# Reading a nanobody interface with Immunity protein 8

The surface that this nanobody covered on Immunity protein 8 from Nocardia combined β-strands with short helical stretches and loops. Nonpolar side chains lay among polar and charged ones, many of them acidic.

Target sequence: MKAELKAINSPDADLQPGSLEGRDAIAVQFLAGLRGMEGEESFDLLVCTPRWIAEQVNRTGWIVGRHKLIVDRIDLDAVTQYLRGYIAGLDEPSWPELAAKLGRIGMWEFEDYRDRG

Starting nanobody sequence: QVQLVESGGGMVQPGGSLRLSCAASGFILSRNNMSWVRRAPGKGPEWVSSIQGLLGIYLYADSVKGRFTISRDNAKNTLYLQMNSLKPEDTALYYCAKINFYDSGSSSDWGQGTQVTVSS

The two are predicted to dock like this:
């Protein structure tokens, strides 16, 4: 089964084109689902620079590295291109297995979810 | 229906403090990226702060770092902006926003805004 990127957003990219100049981190949410089918699930991704990471480590002593895309400069088009390339390379037997692979990049909304009947 | 209602604005002197609230309904606030945005008289919207819902990461514009603190109370489905050391240039109409997905044809949801006026 193949996945596809359905949507991507960041607050700054919609409100003020060019407002990302000089930014060191942005919040990104992307939606993905089965290719050619309705339905999608969300994944949260922080896009950040080594400078942002250094600032956070300086402040708190550590950060957890999961669900971060580290870039030299903030460029939402480049992020979108990377995500499409990653997603296009996936082929798994089911959506949950696809979503688990997508969860390596962004925090899947159902990460660690367990049905508790 | 998505609803966002801002409150807590007012008039303060330079150096003062205010706490803005944004009561959200129609969605789970903690699962969404939420932002504070301001619009000064005669200017376009300016991003102020965001909380990335699932990751719990806080982001701030350089102009407000160290003075403003975004937070949320998930039990009350409410977003906050604590504003300290206010300056005249912070005078603006402040909105909270739920950012929606553009490729799906959705648009961002905004509250009506709450006015903050900083003057001596």
């Amino acid at each position: 089964m193949k996945a596809e990127l359905k949507a991507i957003n960041s607050p700054d990219a919609d409100l003020q084109p060019g407002s990302l100049e000089g930014r060191d981190a942005i919040a990104v949410q992307f939606l993905a689902g089965l290719r050619g089918m309705e339905g999608e699930e969300s994944f949260d991704l922080l896009v950040c620079t080594p400078r942002w990471i250094a600032e956070q480590v300086n402040r708190t002593g550590w950060i957890v590295g999961r669900h971060k895309l580290i870039v030299d400069r903030i460029d939402l088009d480049a992020v979108t291109q990377y995500l499409r390339g990653y997603i296009a390379g996936l082929d798994e037997p089911s959506w949950p297995e696809l979503a688990a692979k997508l969860g390596r990049i962004g925090m899947w909304e159902f990460e660690d979810y367990r049905d508790r009947g | 229906q998505v609803q966002l209602v801002e409150s807590g604005g007012g008039m303060v002197q330079p150096g003062g403090s205010l706490r803005l609230s944004c009561a959200a309904s129609g969605f789970i606030l903690s699962r969404n990226n939420m932002s504070w945005v301001r619009r000064a008289p005669g200017k376009g919207p300016e991003w102020v702060s965001s909380i990335q819902g699932l990751l719990g990461i806080y982001l701030y514009a350089d102009s407000v770092k160290g003075r403003f603190t975004i937070s949320r109370d998930n039990a009350k489905n409410t977003l906050y902006l604590q504003m300290n050391s206010l300056k005249p240039e912070d005078t603006a109409l402040y909105y909270c926003a739920k950012i929606n997905f553009y490729d799906s044809g959705s648009s961002s949801d905004w509250g009506q805004g709450t006015q903050v006026t900083v003057s001596s």

All structures and outcomes were computed, and none was confirmed by experiment. Residues were numbered sequentially along each chain, without an antibody numbering scheme. Each variant introduced substitutions into the current lead, the best binder up to that point.

## CDR3 and the Lys6–Glu40 edge of the target

D103R replaced an aspartate in CDR3 whose contacts were unknown, because the starting design could not be placed reliably on the target. With this substitution, predicted binding improved greatly, and the variant became the current lead. Arg103 lay against target Lys6 and Glu40. Exchanging a negative charge for a positive one near Glu40 probably outweighed the repulsion from Lys6.

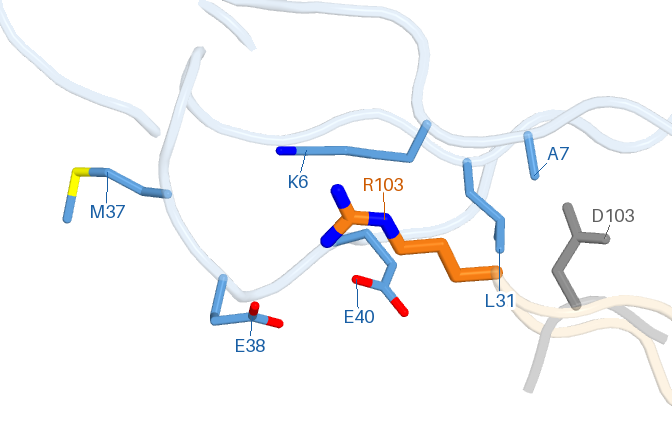
D103R near target Lys6 and Glu40, with the old binder laid onto the new pose, the old side chain gray, the new one orange and target residues blue. Here and below, any dashes link polar atoms that lie close in one sampled model; the text follows the consensus of the predictions, so the two can differ.

## CDR2, CDR3 and the target's strands

G53N and L55Y altered CDR2, where Gly53 had grazed target Asp44 and Leu55 had nestled among target Asp44, Leu45, His67 and Met107. Modelled engagement of the target waned sharply. No reliable binding position emerged. Either larger side chain might have crowded the site.

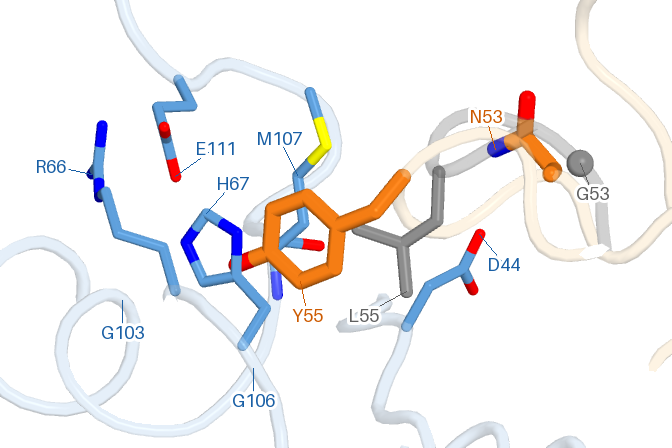
L55Y and G53N, laid onto the earlier design's pose, near target Asp44, His67 and Met107.

I57T and F101L changed Ile57 of CDR2, which had rested on target Leu46 and Trp52, and Phe101 of CDR3, which had covered target Ala7, Ile8, Asn9, Gln29 and Leu31. Computationally, this binder bound far less favorably than the current lead. Thr57 kept the same partners, but Leu101 only skimmed target Gln29, Leu31 and Glu40. The binder shifted, losing contacts with target Pro11, Leu15 and Gln16. Loss of the broad aromatic face was a plausible cause, though it was not isolated.

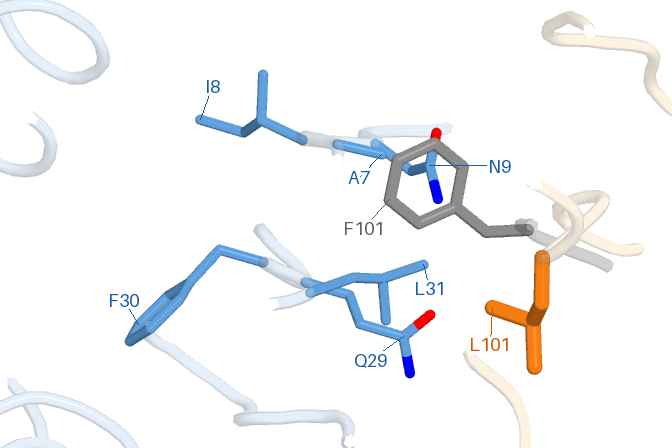
F101L beside target Ala7, Ile8, Asn9, Gln29 and Leu31.

L54S was paired with F101A. Leu54 of CDR2 had touched target Met107 and Glu109 and made a backbone hydrogen bond to Asp44, while binder Phe101 had lain across the strands. In predicted binding, the pair was a long step backward. The complex was too uncertain to inspect, but both substitutions removed nonpolar surface that had presumably helped seat the loops.

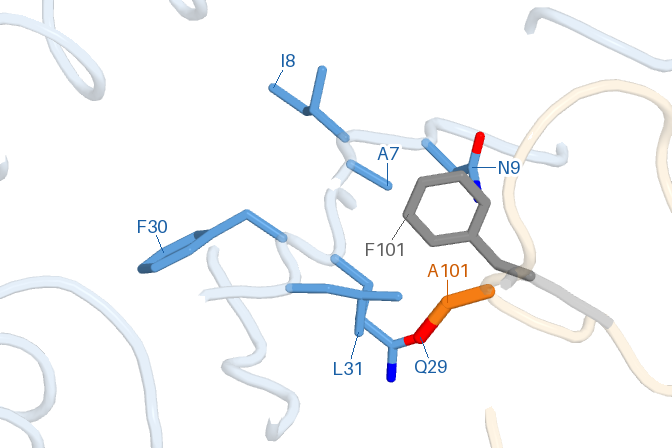
F101A with target Ala7 to Asn9 and Gln29 to Leu31.

I57Y and F101L changed the isoleucine beside target Leu46 and Trp52 and the phenylalanine over the strands. Here, predicted binding suffered severely, and the binder found no dependable placement. The leucine shared with the I57T variant cast suspicion on position 101, although the bulky Tyr57 could also have interfered.

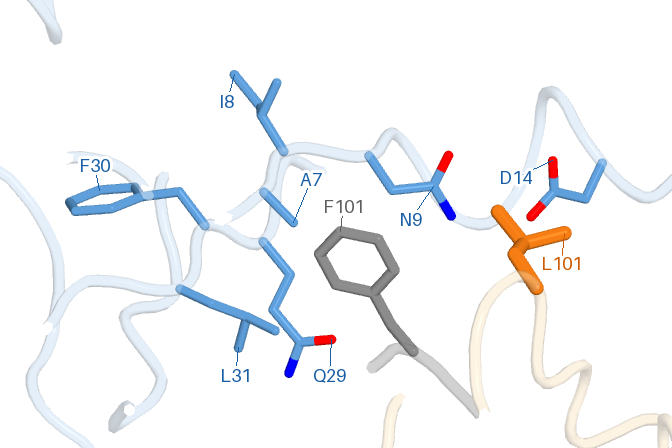
F101L, laid onto the earlier design's pose, near target Ile8, Asn9, Gln29 and Leu31.

L55I and L59V exchanged the CDR2 leucine near target His67 and Met107 and another that had contacted target Ile26, Ala27 and Leu46. Computed engagement fell steeply, leaving no trustworthy arrangement to examine. Isoleucine and valine are hydrophobic like leucine but branch closer to the backbone, so shape may have mattered at one or both sites.

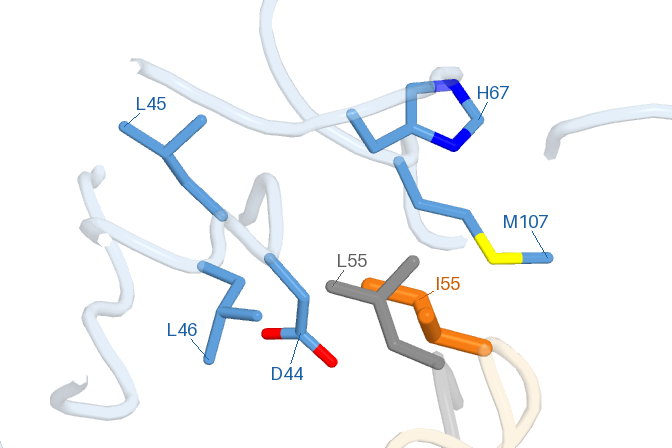
L55I among target Asp44, Leu45, Leu46, His67 and Met107.

## Around the target's Pro11 and Leu15

I99Y and S108H both fell in CDR3. Ile99 had leaned on target Pro11 and Leu15, whereas Ser108 had no lasting partner. Computationally, the variant bound more favorably than the current lead and took its place. Tyr99 still met target Pro11 and hydrogen-bonded to Asn9, while His108 reached target Asp14 and Leu15. Binder Ser106 also gained a hydrogen bond to Asn9. Together these gains apparently outweighed the contacts that binder Trp47 lost with target Asp12 and Gln16, and binder Ser50 with Asp12.

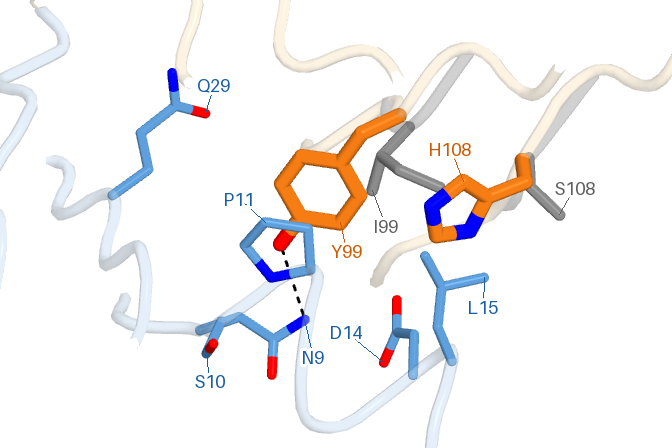
I99Y and S108H beside target Asn9, Pro11, Asp14 and Leu15.

## The target's loops and their neighbors

R31N replaced a CDR1 arginine that had brushed target Glu109. For predicted binding it was neither a gain nor a loss, and it was not kept. Asn31 made no persistent contact, suggesting that the arginine's glancing interaction had contributed little.

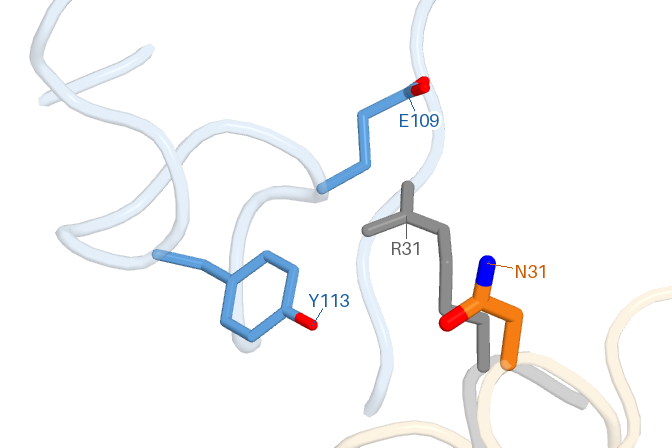
R31N near target Glu109 and Tyr113.

L55V shortened the leucine set among target Asp44, Leu45, His67 and Met107, while R103H replaced the arginine beside target Lys6, by now salt-bridged to Glu40. With this pair, modelled binding suffered heavily. Val55 no longer reached Leu45 or His67. His103 stayed against Lys6 and Glu40, but a backbone hydrogen bond replaced the salt bridge. Valine's shorter reach and histidine's mostly neutral charge could each have been costly.

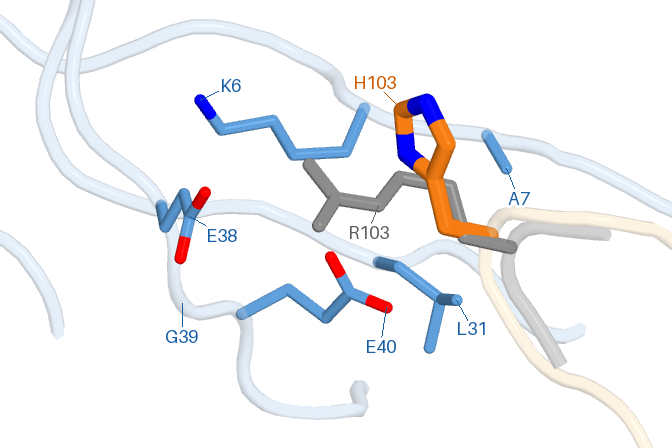
R103H beside target Lys6, Glu38 and Glu40.

S50R and L55Y changed a CDR2 serine in faint contact with target Asp12, along with the same leucine. Predicted engagement waned markedly. Arg50 met target Pro11 and formed a salt bridge with Asp12, but binder Asn33 lost its contact with Pro11. Tyr55 kept target His67 and Met107 and hydrogen-bonded to Glu111, giving up Asp44 and Leu45. The new polar interactions seemingly could not repay the disturbed packing.

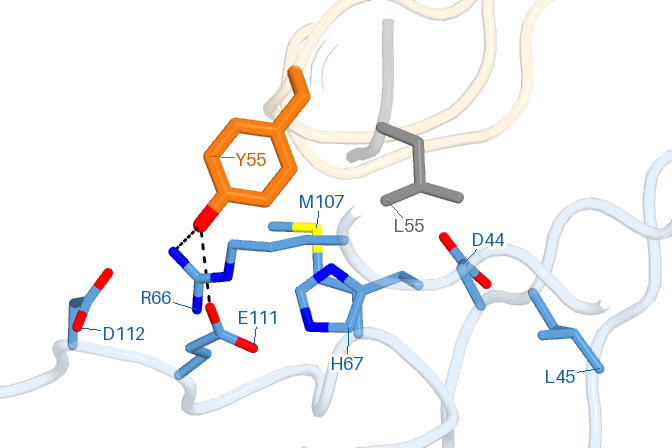
L55Y with target Asp44, Leu45, His67, Met107 and Glu111.

## The strands and helix around target Asn9

S106K replaced a CDR3 serine that had hydrogen-bonded to target Asn9 and Asp14. Computationally, this binder compared unfavorably with the current lead. Lys106 nevertheless retained the bond to Asn9, lay against both residues and formed a salt bridge with Asp14, while binder Leu59 gained target Ala27. These contacts did not explain the decline, although restraining and desolvating a long lysine might have carried a cost.

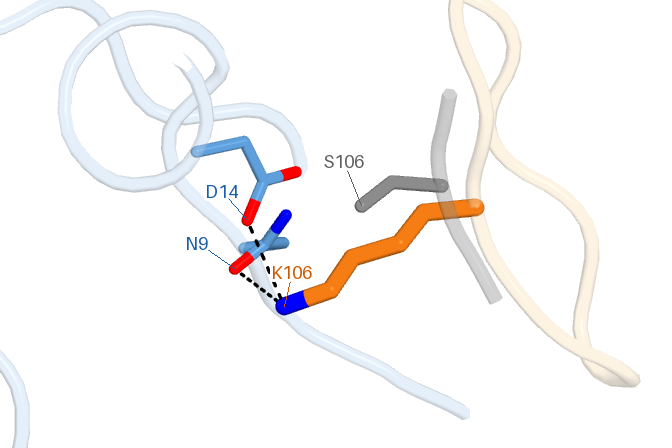
S106K beside target Asn9 and Asp14.

L59V and F101T shortened the leucine then touching target Ala25, Ile26 and Trp52 and the phenylalanine spanning the strands. In modelled binding, this was a large step backward. Val59 only grazed target Asp12 and Ala25. Thr101 hydrogen-bonded to target Gln29 and touched Leu31, but left Ala7 through Asn9. Binder Tyr99 and Ser106 lost their bonds to Asn9. New hydrogen bonds from binder Ser50 and Gln52 apparently fell short of offsetting these losses.

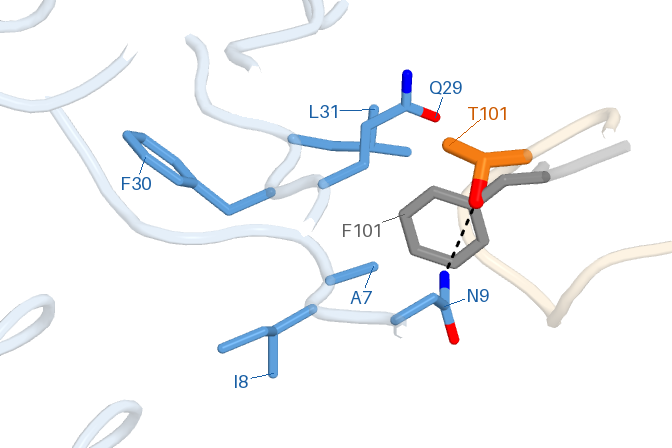
F101T near target Ala7, Asn9, Gln29 and Leu31.

F101Y added only a hydroxyl to the ring covering target Ala7, Ile8, Asn9, Gln29 and Leu31. Predicted binding suffered greatly. Tyr101 kept all those neighbors and hydrogen-bonded to the Ile8 backbone, and binder Leu59 gained target Ala27, so the contacts offered no explanation. Perhaps the site accommodated a polar hydroxyl poorly even when it found a partner.

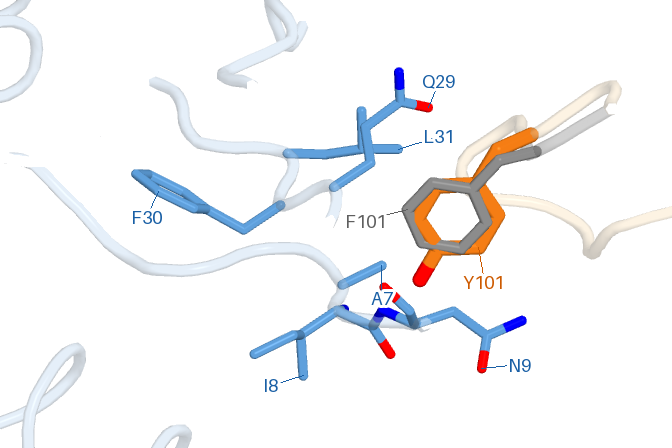
F101Y with target Ala7, Ile8, Asn9, Gln29 and Leu31.

S35F enlarged a CDR1 serine that had just reached target Leu15. Engagement by this variant was predicted to wane. Phe35 settled against target Pro11 and Leu15, so missing contact was no explanation. The ring may have crowded a region already served by binder Tyr99 and His108.

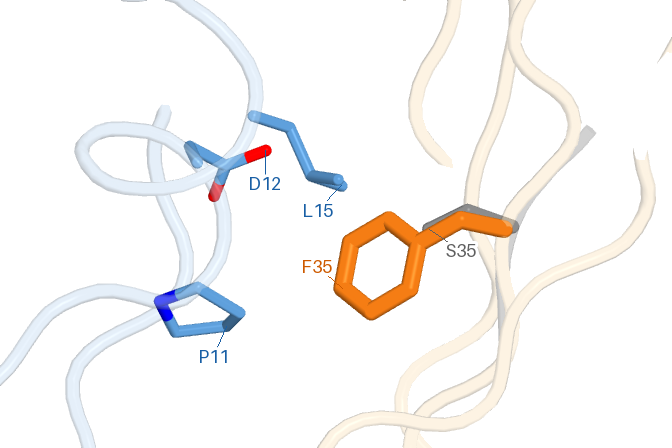
S35F beside target Pro11, Asp12 and Leu15.

## Contacts at target Met107, Leu31 and Trp52

L54I rearranged the CDR2 side chain lying on target Met107 and Glu109. Computationally, the variant bound comparably to the current lead, which stayed in place. Ile54 kept Met107 and exchanged Glu109 for target Asp44, suggesting that a similarly sized hydrophobic residue sufficed.

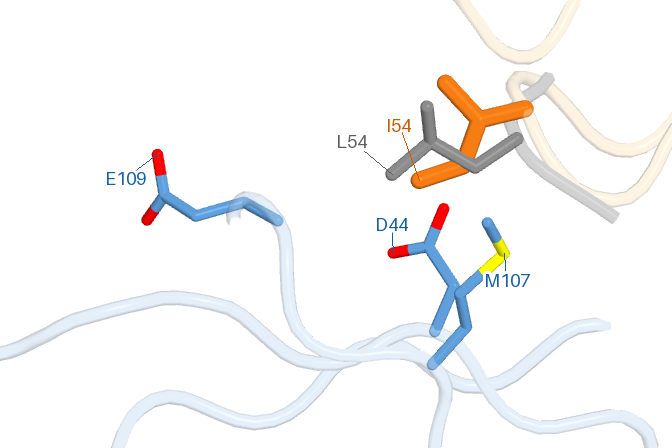
L54I with target Asp44, Met107 and Glu109.

F101Y and Y102F swapped neighboring CDR3 rings: Phe101 had covered the strands, while Tyr102 had lightly touched target Leu31. In expected binding, the swap was a step backward. Tyr101 retained only target Gln29 and Leu31, and Phe102 skimmed Ala7 and Leu31. Binder Trp47 and Leu59 gained target Asp12 and Ala27, respectively. Given the result of F101Y alone, that substitution was the likelier liability.

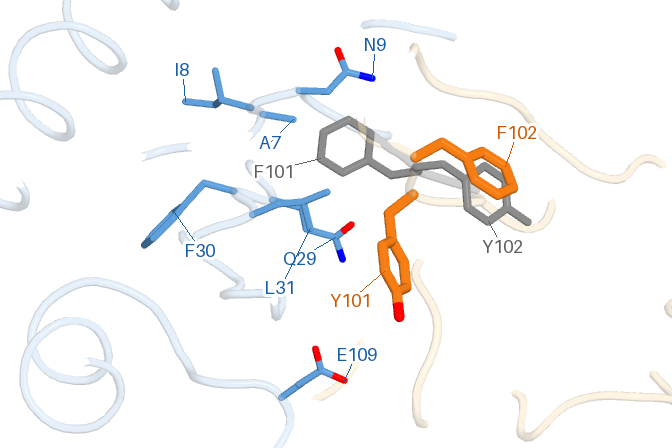
F101Y and Y102F near target Ala7, Gln29 and Leu31.

Y58E and Y102S removed tyrosines from CDR2 and CDR3 that had made marginal contact with target Trp52 and Leu31, respectively. With this pair, predicted binding improved, and the variant became the current lead. Glu58 and Ser102 touched the same residues just as lightly. The contacts therefore left the gain unexplained, and neither substitution could be credited alone.

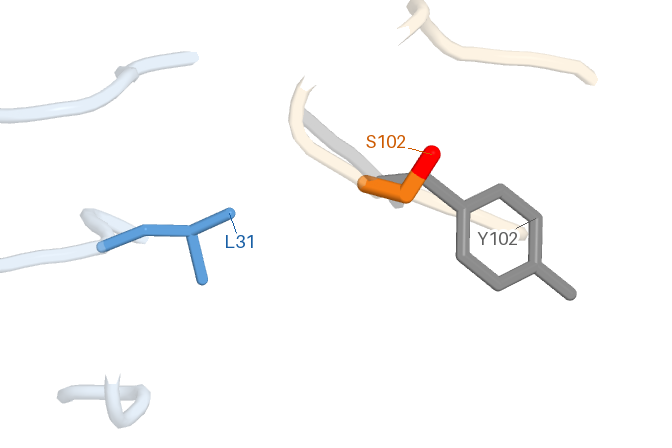
Y102S beside target Leu31.

## The whole interface

The best design carried D103R, I99Y, S108H, Y58E and Y102S, and was predicted to bind far better than the start, with a confidently modelled interface.

Final sequence: QVQLVESGGGMVQPGGSLRLSCAASGFILSRNNMSWVRRAPGKGPEWVSSIQGLLGIELYADSVKGRFTISRDNAKNTLYLQMNSLKPEDTALYYCAKYNFSRSGSSHDWGQGTQVTVSS

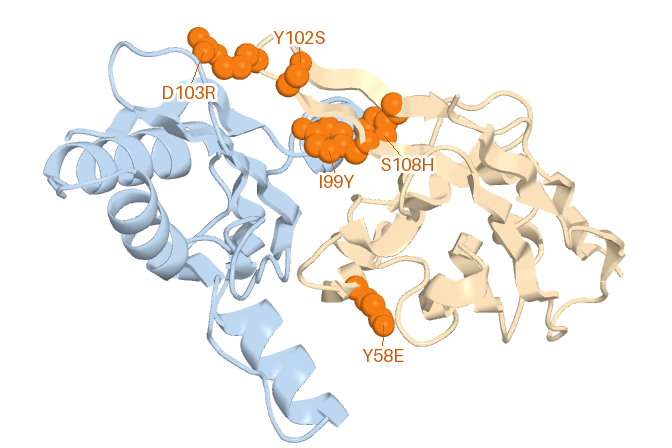
The final complex, with the target pale blue, the binder pale orange and side chains that differ from the start as orange spheres.

In CDR3, the predictions favored phenylalanine at 101 across the target's strands, arginine at 103 beside target Glu40, and a small hydrogen-bonding serine at 106 near target Asn9 and Asp14. Binder Tyr99 and His108 were favored as a pair, the former bonding to Asn9 and the latter joining framework Val37, Trp47 and Trp110 around target Leu15. Framework Lys65 added a salt bridge to target Glu55.

In CDR2, the favored design kept aliphatic side chains: Leu54 and Leu55 near target Met107, and Ile57 and Leu59 on target Leu46 and Trp52. Isoleucine served about equally at 54. Every variant altering binder position 55, 57 or 59 fared far worse, though always with a second substitution present. The lightly engaged positions 31, 58 and 102 accepted smaller polar residues.

The predictions argued against shrinking or hydroxylating binder Phe101, placing a bulky ring at 35, or putting lysine at 106. They favored preserving the fit of the nonpolar contacts, and an extra hydrogen bond or salt bridge was no assurance of a better design.